# Shaping a minibinder for an archaeal zinc-binding protein

We begin with a helical minibinder of 85 residues that has no settled way of sitting on its target. That target is a zinc-binding protein from a Candidatus Bathyarchaeota archaeon, or possibly one domain of it.

Here is the target: MNNAMSKDGKLFVIPCSGIGKALGTVGRTAMYEVVEKLRPNETTTVCLPLLTIGDETVLKLVRNNPCISIDGCPFQCANKNIEASKGRLAASFMVTDVLRENRDLKPEGVAELGPKGLKLSSILAQKITEKVDEINSR

And here is the starting design: DNVKNKYRKKFEELKNIAEKIESKEDIEKFKKAIEEVKKELEKDFKRMSKMAKMDIKQEVVGDFLMWLAVKDRELAKEAAKILFN

Every structure and every effect on binding that we discuss is a computed prediction, not a measurement. Each candidate is built on the best design so far, which we call the baseline, and is compared with it.

## Phe84Met

By the model's reckoning, Phe84Met gives a weaker binder than the baseline. The mutation replaces an aromatic ring near the end of the binder's fourth helix with a flexible chain. Neither version docks reliably, so contacts cannot explain the result. We keep Phe84.

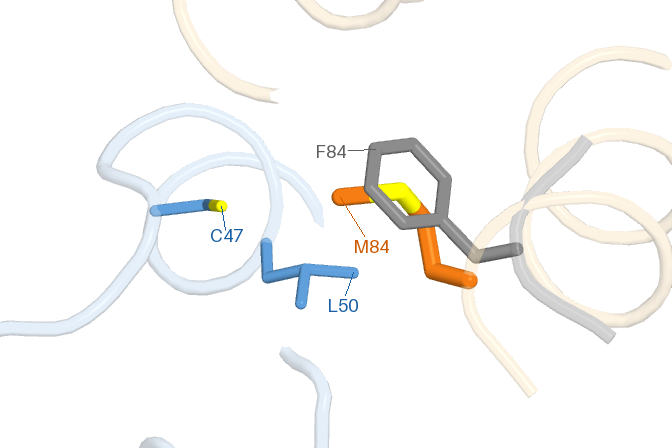
Phe84Met beside target Cys47 and Leu50, with the old side chain in gray, the new one in orange and target residues in blue. Only one of the repeated predictions is pictured each time, with dashes for its possible hydrogen bonds; the description keeps to bonds found in a majority of the models.

## Lys77Arg

In silico, Lys77Arg should leave affinity about where it is. This swap in the fourth helix preserves a long, positively charged side chain, and the binder's placement remains uncertain. Lys77 stays.

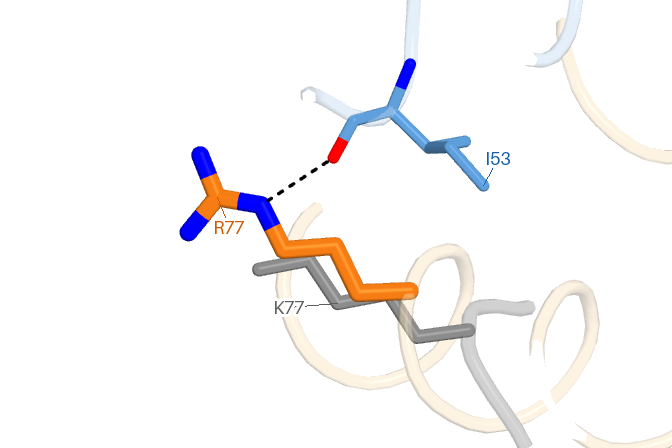
Lys77Arg with target Ile53.

## Glu59Trp and Met66Tyr

The variant with Glu59Trp and Met66Tyr is predicted to bind more weakly than the baseline. Both mutations put large rings on the third helix, and there is still no dependable docking. We cannot say which is responsible, and we take neither forward.

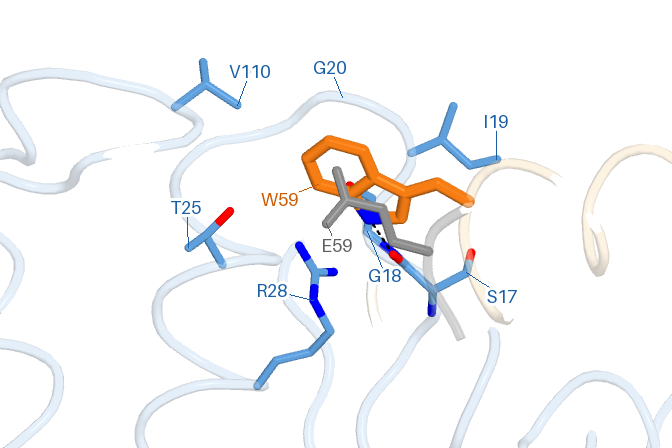
Glu59Trp with target Ser17, Gly18, Ile19, Gly20, Thr25, Arg28 and Val110.

## Glu59Leu

The model reckons the Glu59Leu variant a stronger binder than the baseline, and now we have an interface to look at. Where the glutamate had no definable partners, leucine rests against the target's Ser17, in a loop, and Arg28, in a helix.

You might expect an arginine to prefer an acidic neighbor. But arginine also has a hydrocarbon stem, and leucine can probably cover such a surface without the cost of burying a charge. Leu59 joins the baseline.

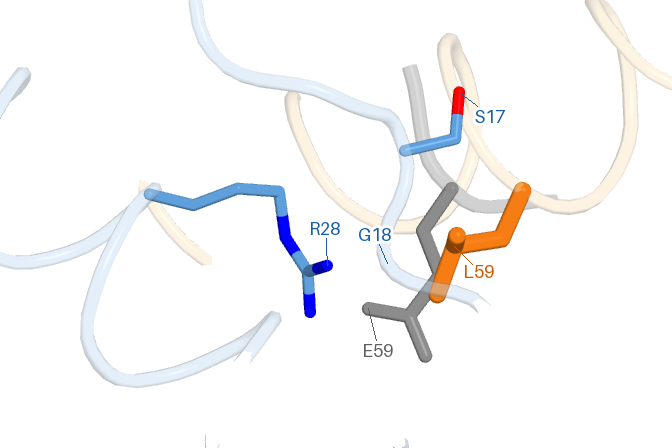
Glu59Leu with target Ser17, Gly18 and Arg28.

## Asp55Val and Leu65Gln

In silico, Asp55Val together with Leu65Gln should lower affinity sharply. In the baseline, the binder's Asp55 forms a salt bridge with target Arg28, while Leu65, farther along the third helix, brushes target Leu50 and Ile53. With the mutations, the docking becomes uncertain again.

Valine cannot make that salt bridge, and glutamine brings a polar group to a greasy patch. Either could be costly, and we drop both.

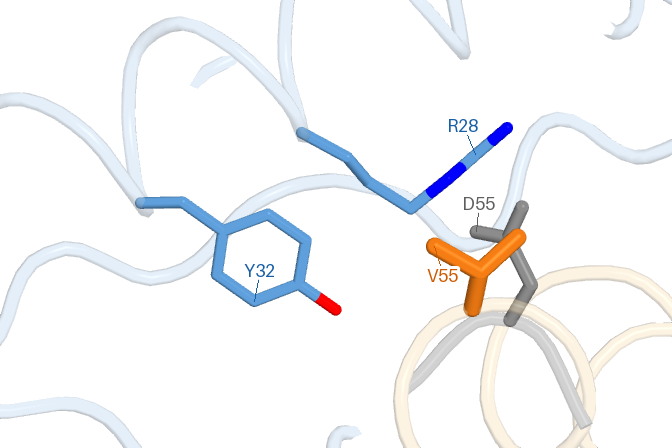
Asp55Val with target Arg28 and Tyr32.

## Gln58Ser

The Gln58Ser variant is expected to be a weaker binder than the baseline. From the middle of the third helix, glutamine lies against Cys47 in a target loop. With serine, the model can no longer place the binder reliably. Serine is polar too, but presumably too short to fill the space, so Gln58 remains.

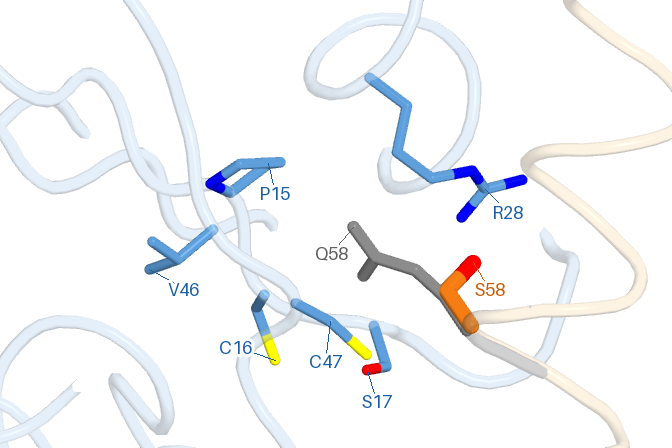
Gln58Ser with target Pro15, Cys16, Ser17, Arg28, Val46 and Cys47.

## Gly62Tyr and Arg73Ile

By the model's reckoning, combining Gly62Tyr with Arg73Ile makes a much weaker binder. Gly62, on the third helix, just grazes target Pro49. Arg73, on the fourth, hydrogen-bonds to the backbone of target Ile53. The variant has no settled position on the target.

A tyrosine may not fit where glycine allows a close approach, and an isoleucine side chain cannot donate a hydrogen bond. This candidate does not separate those explanations, and neither mutation is kept.

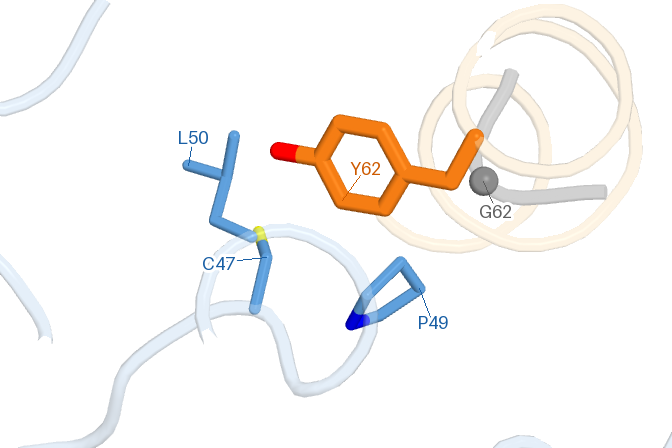
Gly62Tyr with target Cys47, Pro49 and Leu50.

## Lys57Tyr and Gln58Leu

Computationally, Lys57Tyr with Gln58Leu should reduce affinity. These neighbors on the third helix both meet target Cys47, the lysine only lightly, and after the change the docking is unresolved. Leucine offers bulk without glutamine's amide, which may matter, but the tyrosine could equally be the cause. The baseline stands.

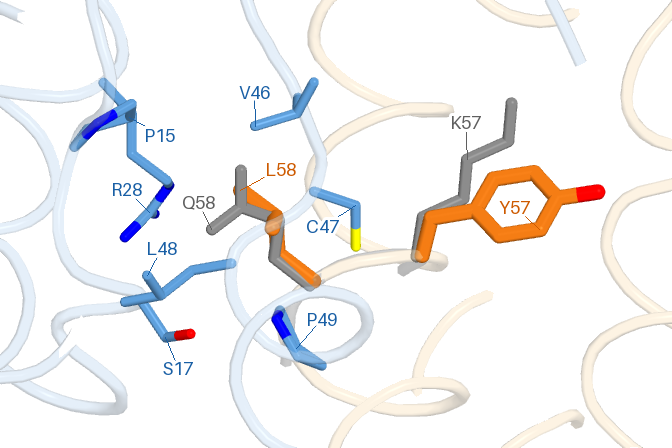
Gln58Leu and Lys57Tyr with target Pro15, Ser17, Arg28, Val46, Cys47, Leu48 and Pro49.

## Arg73Tyr

The Arg73Tyr variant is predicted to bind far more weakly than the baseline. The hydrogen bond to the backbone of target Ile53 disappears, along with any reliable docking.

Here position 73 changes alone, so we can tie the effect to it. Arginine's long reach and positively charged tip probably suit an exposed backbone carbonyl in a way that neither a stiff tyrosine nor the earlier isoleucine can match. Arg73 stays.

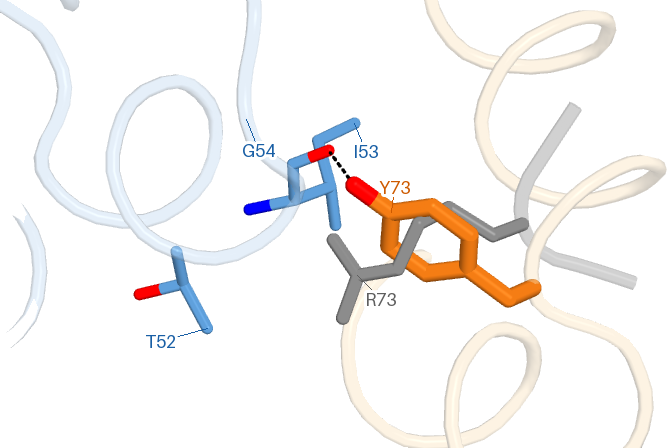
Arg73Tyr with target Thr52, Ile53 and Gly54.

## Ala76Val

The model rates the Ala76Val variant a weaker binder than the baseline. Alanine, in the fourth helix, makes glancing contact with target Ile53, and with valine the binder's placement becomes doubtful. The branched side chain may crowd this spot, and valine is also less comfortable in a helix. We keep the alanine.

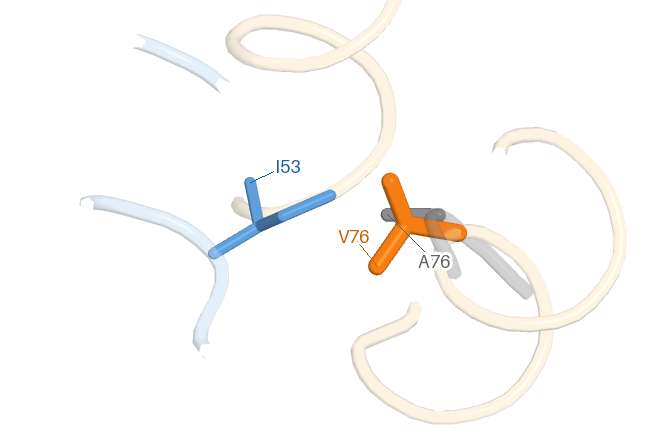
Ala76Val with target Ile53.

## Met54Phe and Lys57Arg

In silico, Met54Phe with Lys57Arg should raise affinity greatly. Both sit on the third helix. Met54 lay against target Met31, and phenylalanine keeps that contact while reaching Pro15, Thr45 and Cys47. Arg57 remains peripheral, brushing target Cys47 as the lysine did, and now Asn2 as well.

Notice also the binder's unchanged Gln58. It gains hydrogen bonds to target Ser17 and to the backbone of Pro15 and Cys16. A plausible reading is that the ring fills a hollow between the target's helix, strand and loop, seating the binder so that the glutamine finds its partners. Neither mutation is tested alone, so the credit belongs to the pair, and both enter the baseline.

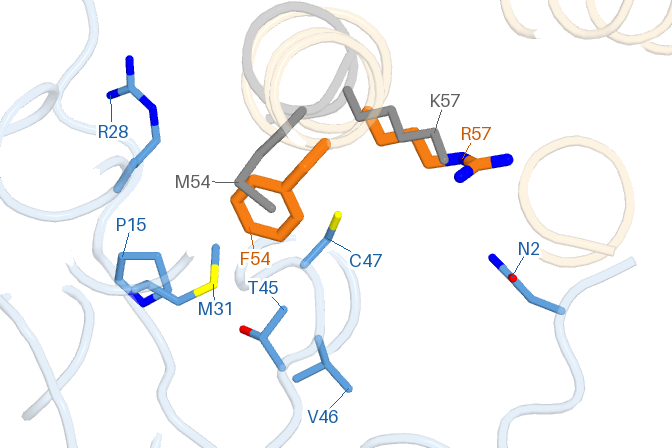
Met54Phe and Lys57Arg with target Asn2, Pro15, Arg28, Met31, Thr45, Val46 and Cys47.

## Met66Val

The Met66Val variant is a stronger binder than the baseline, as computed. Both side chains reach from the third helix to Pro49 and Thr52 on a target helix, so the contacts alone do not explain the gain. Perhaps compact valine covers that patch with less flexibility to give up on binding. We carry Val66 forward.

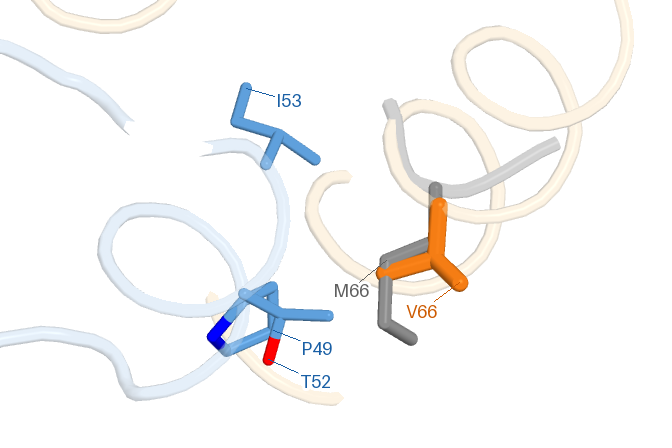
Met66Val with target Pro49, Thr52 and Ile53.

## Met51Leu

By the model's reckoning, Met51Leu weakens binding. Methionine, early in the third helix, spans target Thr29 and Tyr32, whereas leucine holds only Tyr32. Elsewhere, the binder's Phe54 picks up target Arg28, but its Asp63 loses touch with target Ile19.

It seems that the shorter, branched leucine cannot match methionine's reach, and that the helix shifts a little in response. Met51 is retained.

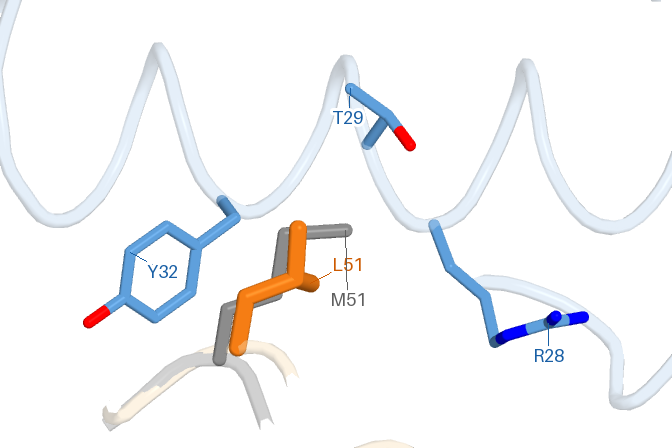
Met51Leu with target Arg28, Thr29 and Tyr32.

## Ile21Val

In silico, Ile21Val should lower affinity. This residue lies in a binder loop, and neither side chain makes lasting contact with the target. The interface offers no explanation, though losing a methyl group could loosen the binder's own packing. We stay with Ile21.

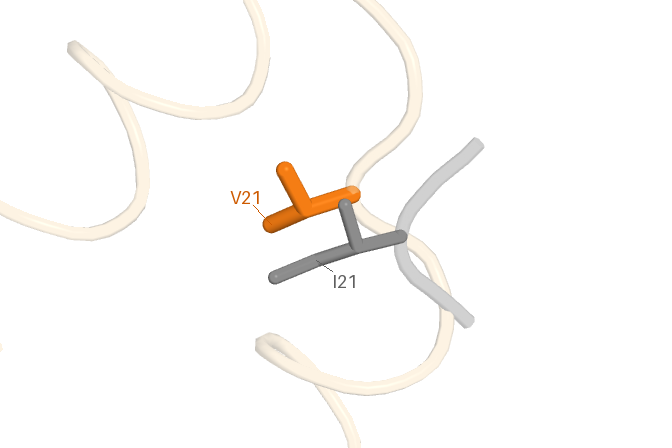
Ile21Val, with no target residue near enough to be drawn.

## Glu19Lys and Met51Leu

The variant carrying Glu19Lys and Met51Leu is predicted to be a weaker binder than the baseline. The charge reversal is on the first helix, where neither residue steadily engages the target. Leu51 again keeps target Tyr32 but loses Thr29, and the binder's Asp63 again parts from target Ile19. The leucine could account for the result, leaving the lysine's own effect unknown. Neither is adopted.

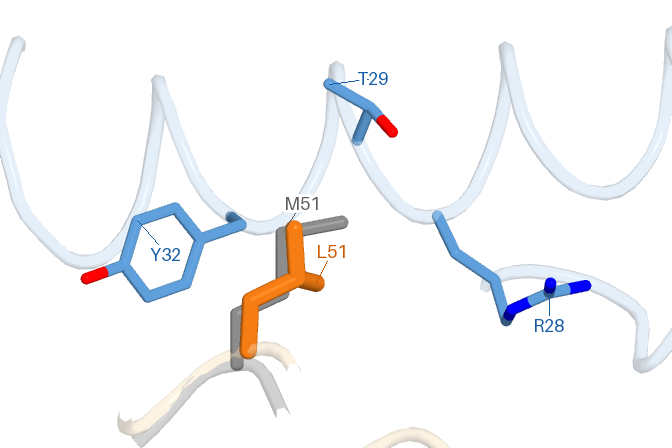
Met51Leu with target Arg28, Thr29 and Tyr32.

## Met51Leu and Val61Ile

The model reckons that Met51Leu paired with Val61Ile binds more weakly than the baseline. Position 61 is on the third helix but has no persistent target partner, as either valine or isoleucine. The other changes repeat those of Met51Leu alone: contacts with target Thr29 and Ile19 are lost, and the binder's Phe54 meets target Arg28. The extra methyl group does not rescue the leucine, and we keep neither mutation.

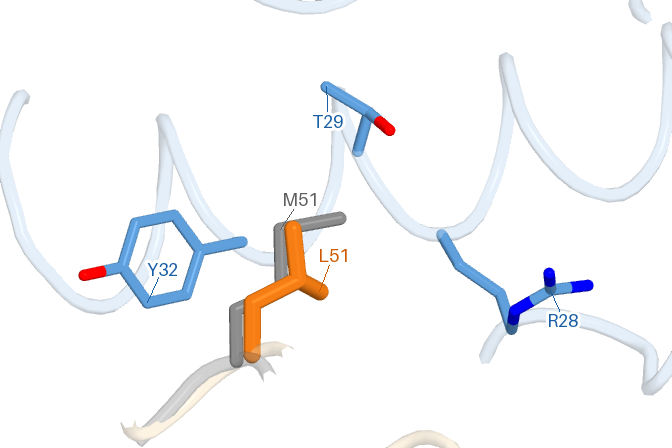
Met51Leu with target Arg28, Thr29 and Tyr32.

## The resulting design

The best design carries Met54Phe, Lys57Arg, Glu59Leu and Met66Val, all on the third helix. It is predicted to bind far more strongly than the starting design, and the model places it on the target with confidence.

Here is its sequence: DNVKNKYRKKFEELKNIAEKIESKEDIEKFKKAIEEVKKELEKDFKRMSKMAKFDIRQLVVGDFLVWLAVKDRELAKEAAKILFN

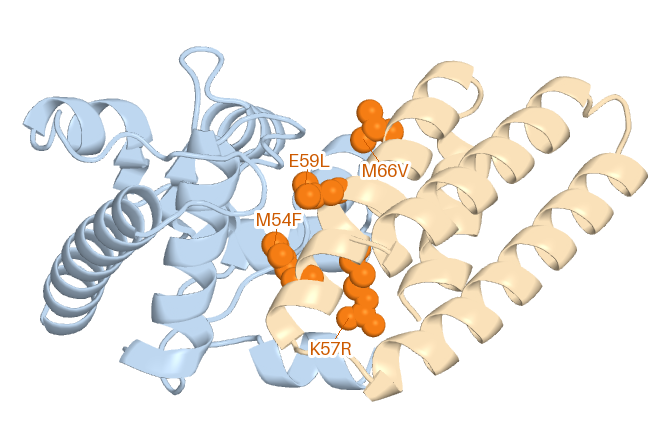
The whole complex, with the target in pale blue, the binder in pale orange and the side chains that differ from the start as orange spheres.

## What this target wants from a binder

The predictions favor a binder whose third helix lays well-fitted hydrophobic side chains along the target. That means a long, flexible methionine at 51 for target Thr29 and Tyr32, and leucine at 59 against target Ser17, Ile19 and Arg28. They favor phenylalanine at 54, tested together with Arg57, among target Pro15, Met31, Thr45 and Cys47. Compact valine at 66 suits target Pro49 and Thr52.

Polar side chains are favored where they have specific partners. The binder's Gln58 hydrogen-bonds to target Ser17 and the backbone of Pro15, Cys16 and Leu48, and Arg73 reaches the backbone of target Ile53. Both fare worse in prediction when replaced alone. The binder's Asp55 and Lys50 form salt bridges with target Arg28 and Glu36 respectively, though neither is tested by itself.

Rounding out the modelled interface, the binder's Leu65 and Ala69 cover target Ile53, Asp63 meets Ile19, Lys77 lies against Gly54, and Phe84 rests on Cys47 and Leu50.

As for what to avoid, the predictions discourage shortening the side chains at 51 or 58, replacing Arg73 with tyrosine, enlarging Ala76 to valine, exchanging Phe84 for methionine, and trimming Ile21, even though it makes no steady target contact. With weaker evidence from paired mutations, they also caution against a large ring at 62, a polar residue at 65 and removing the charge at 55.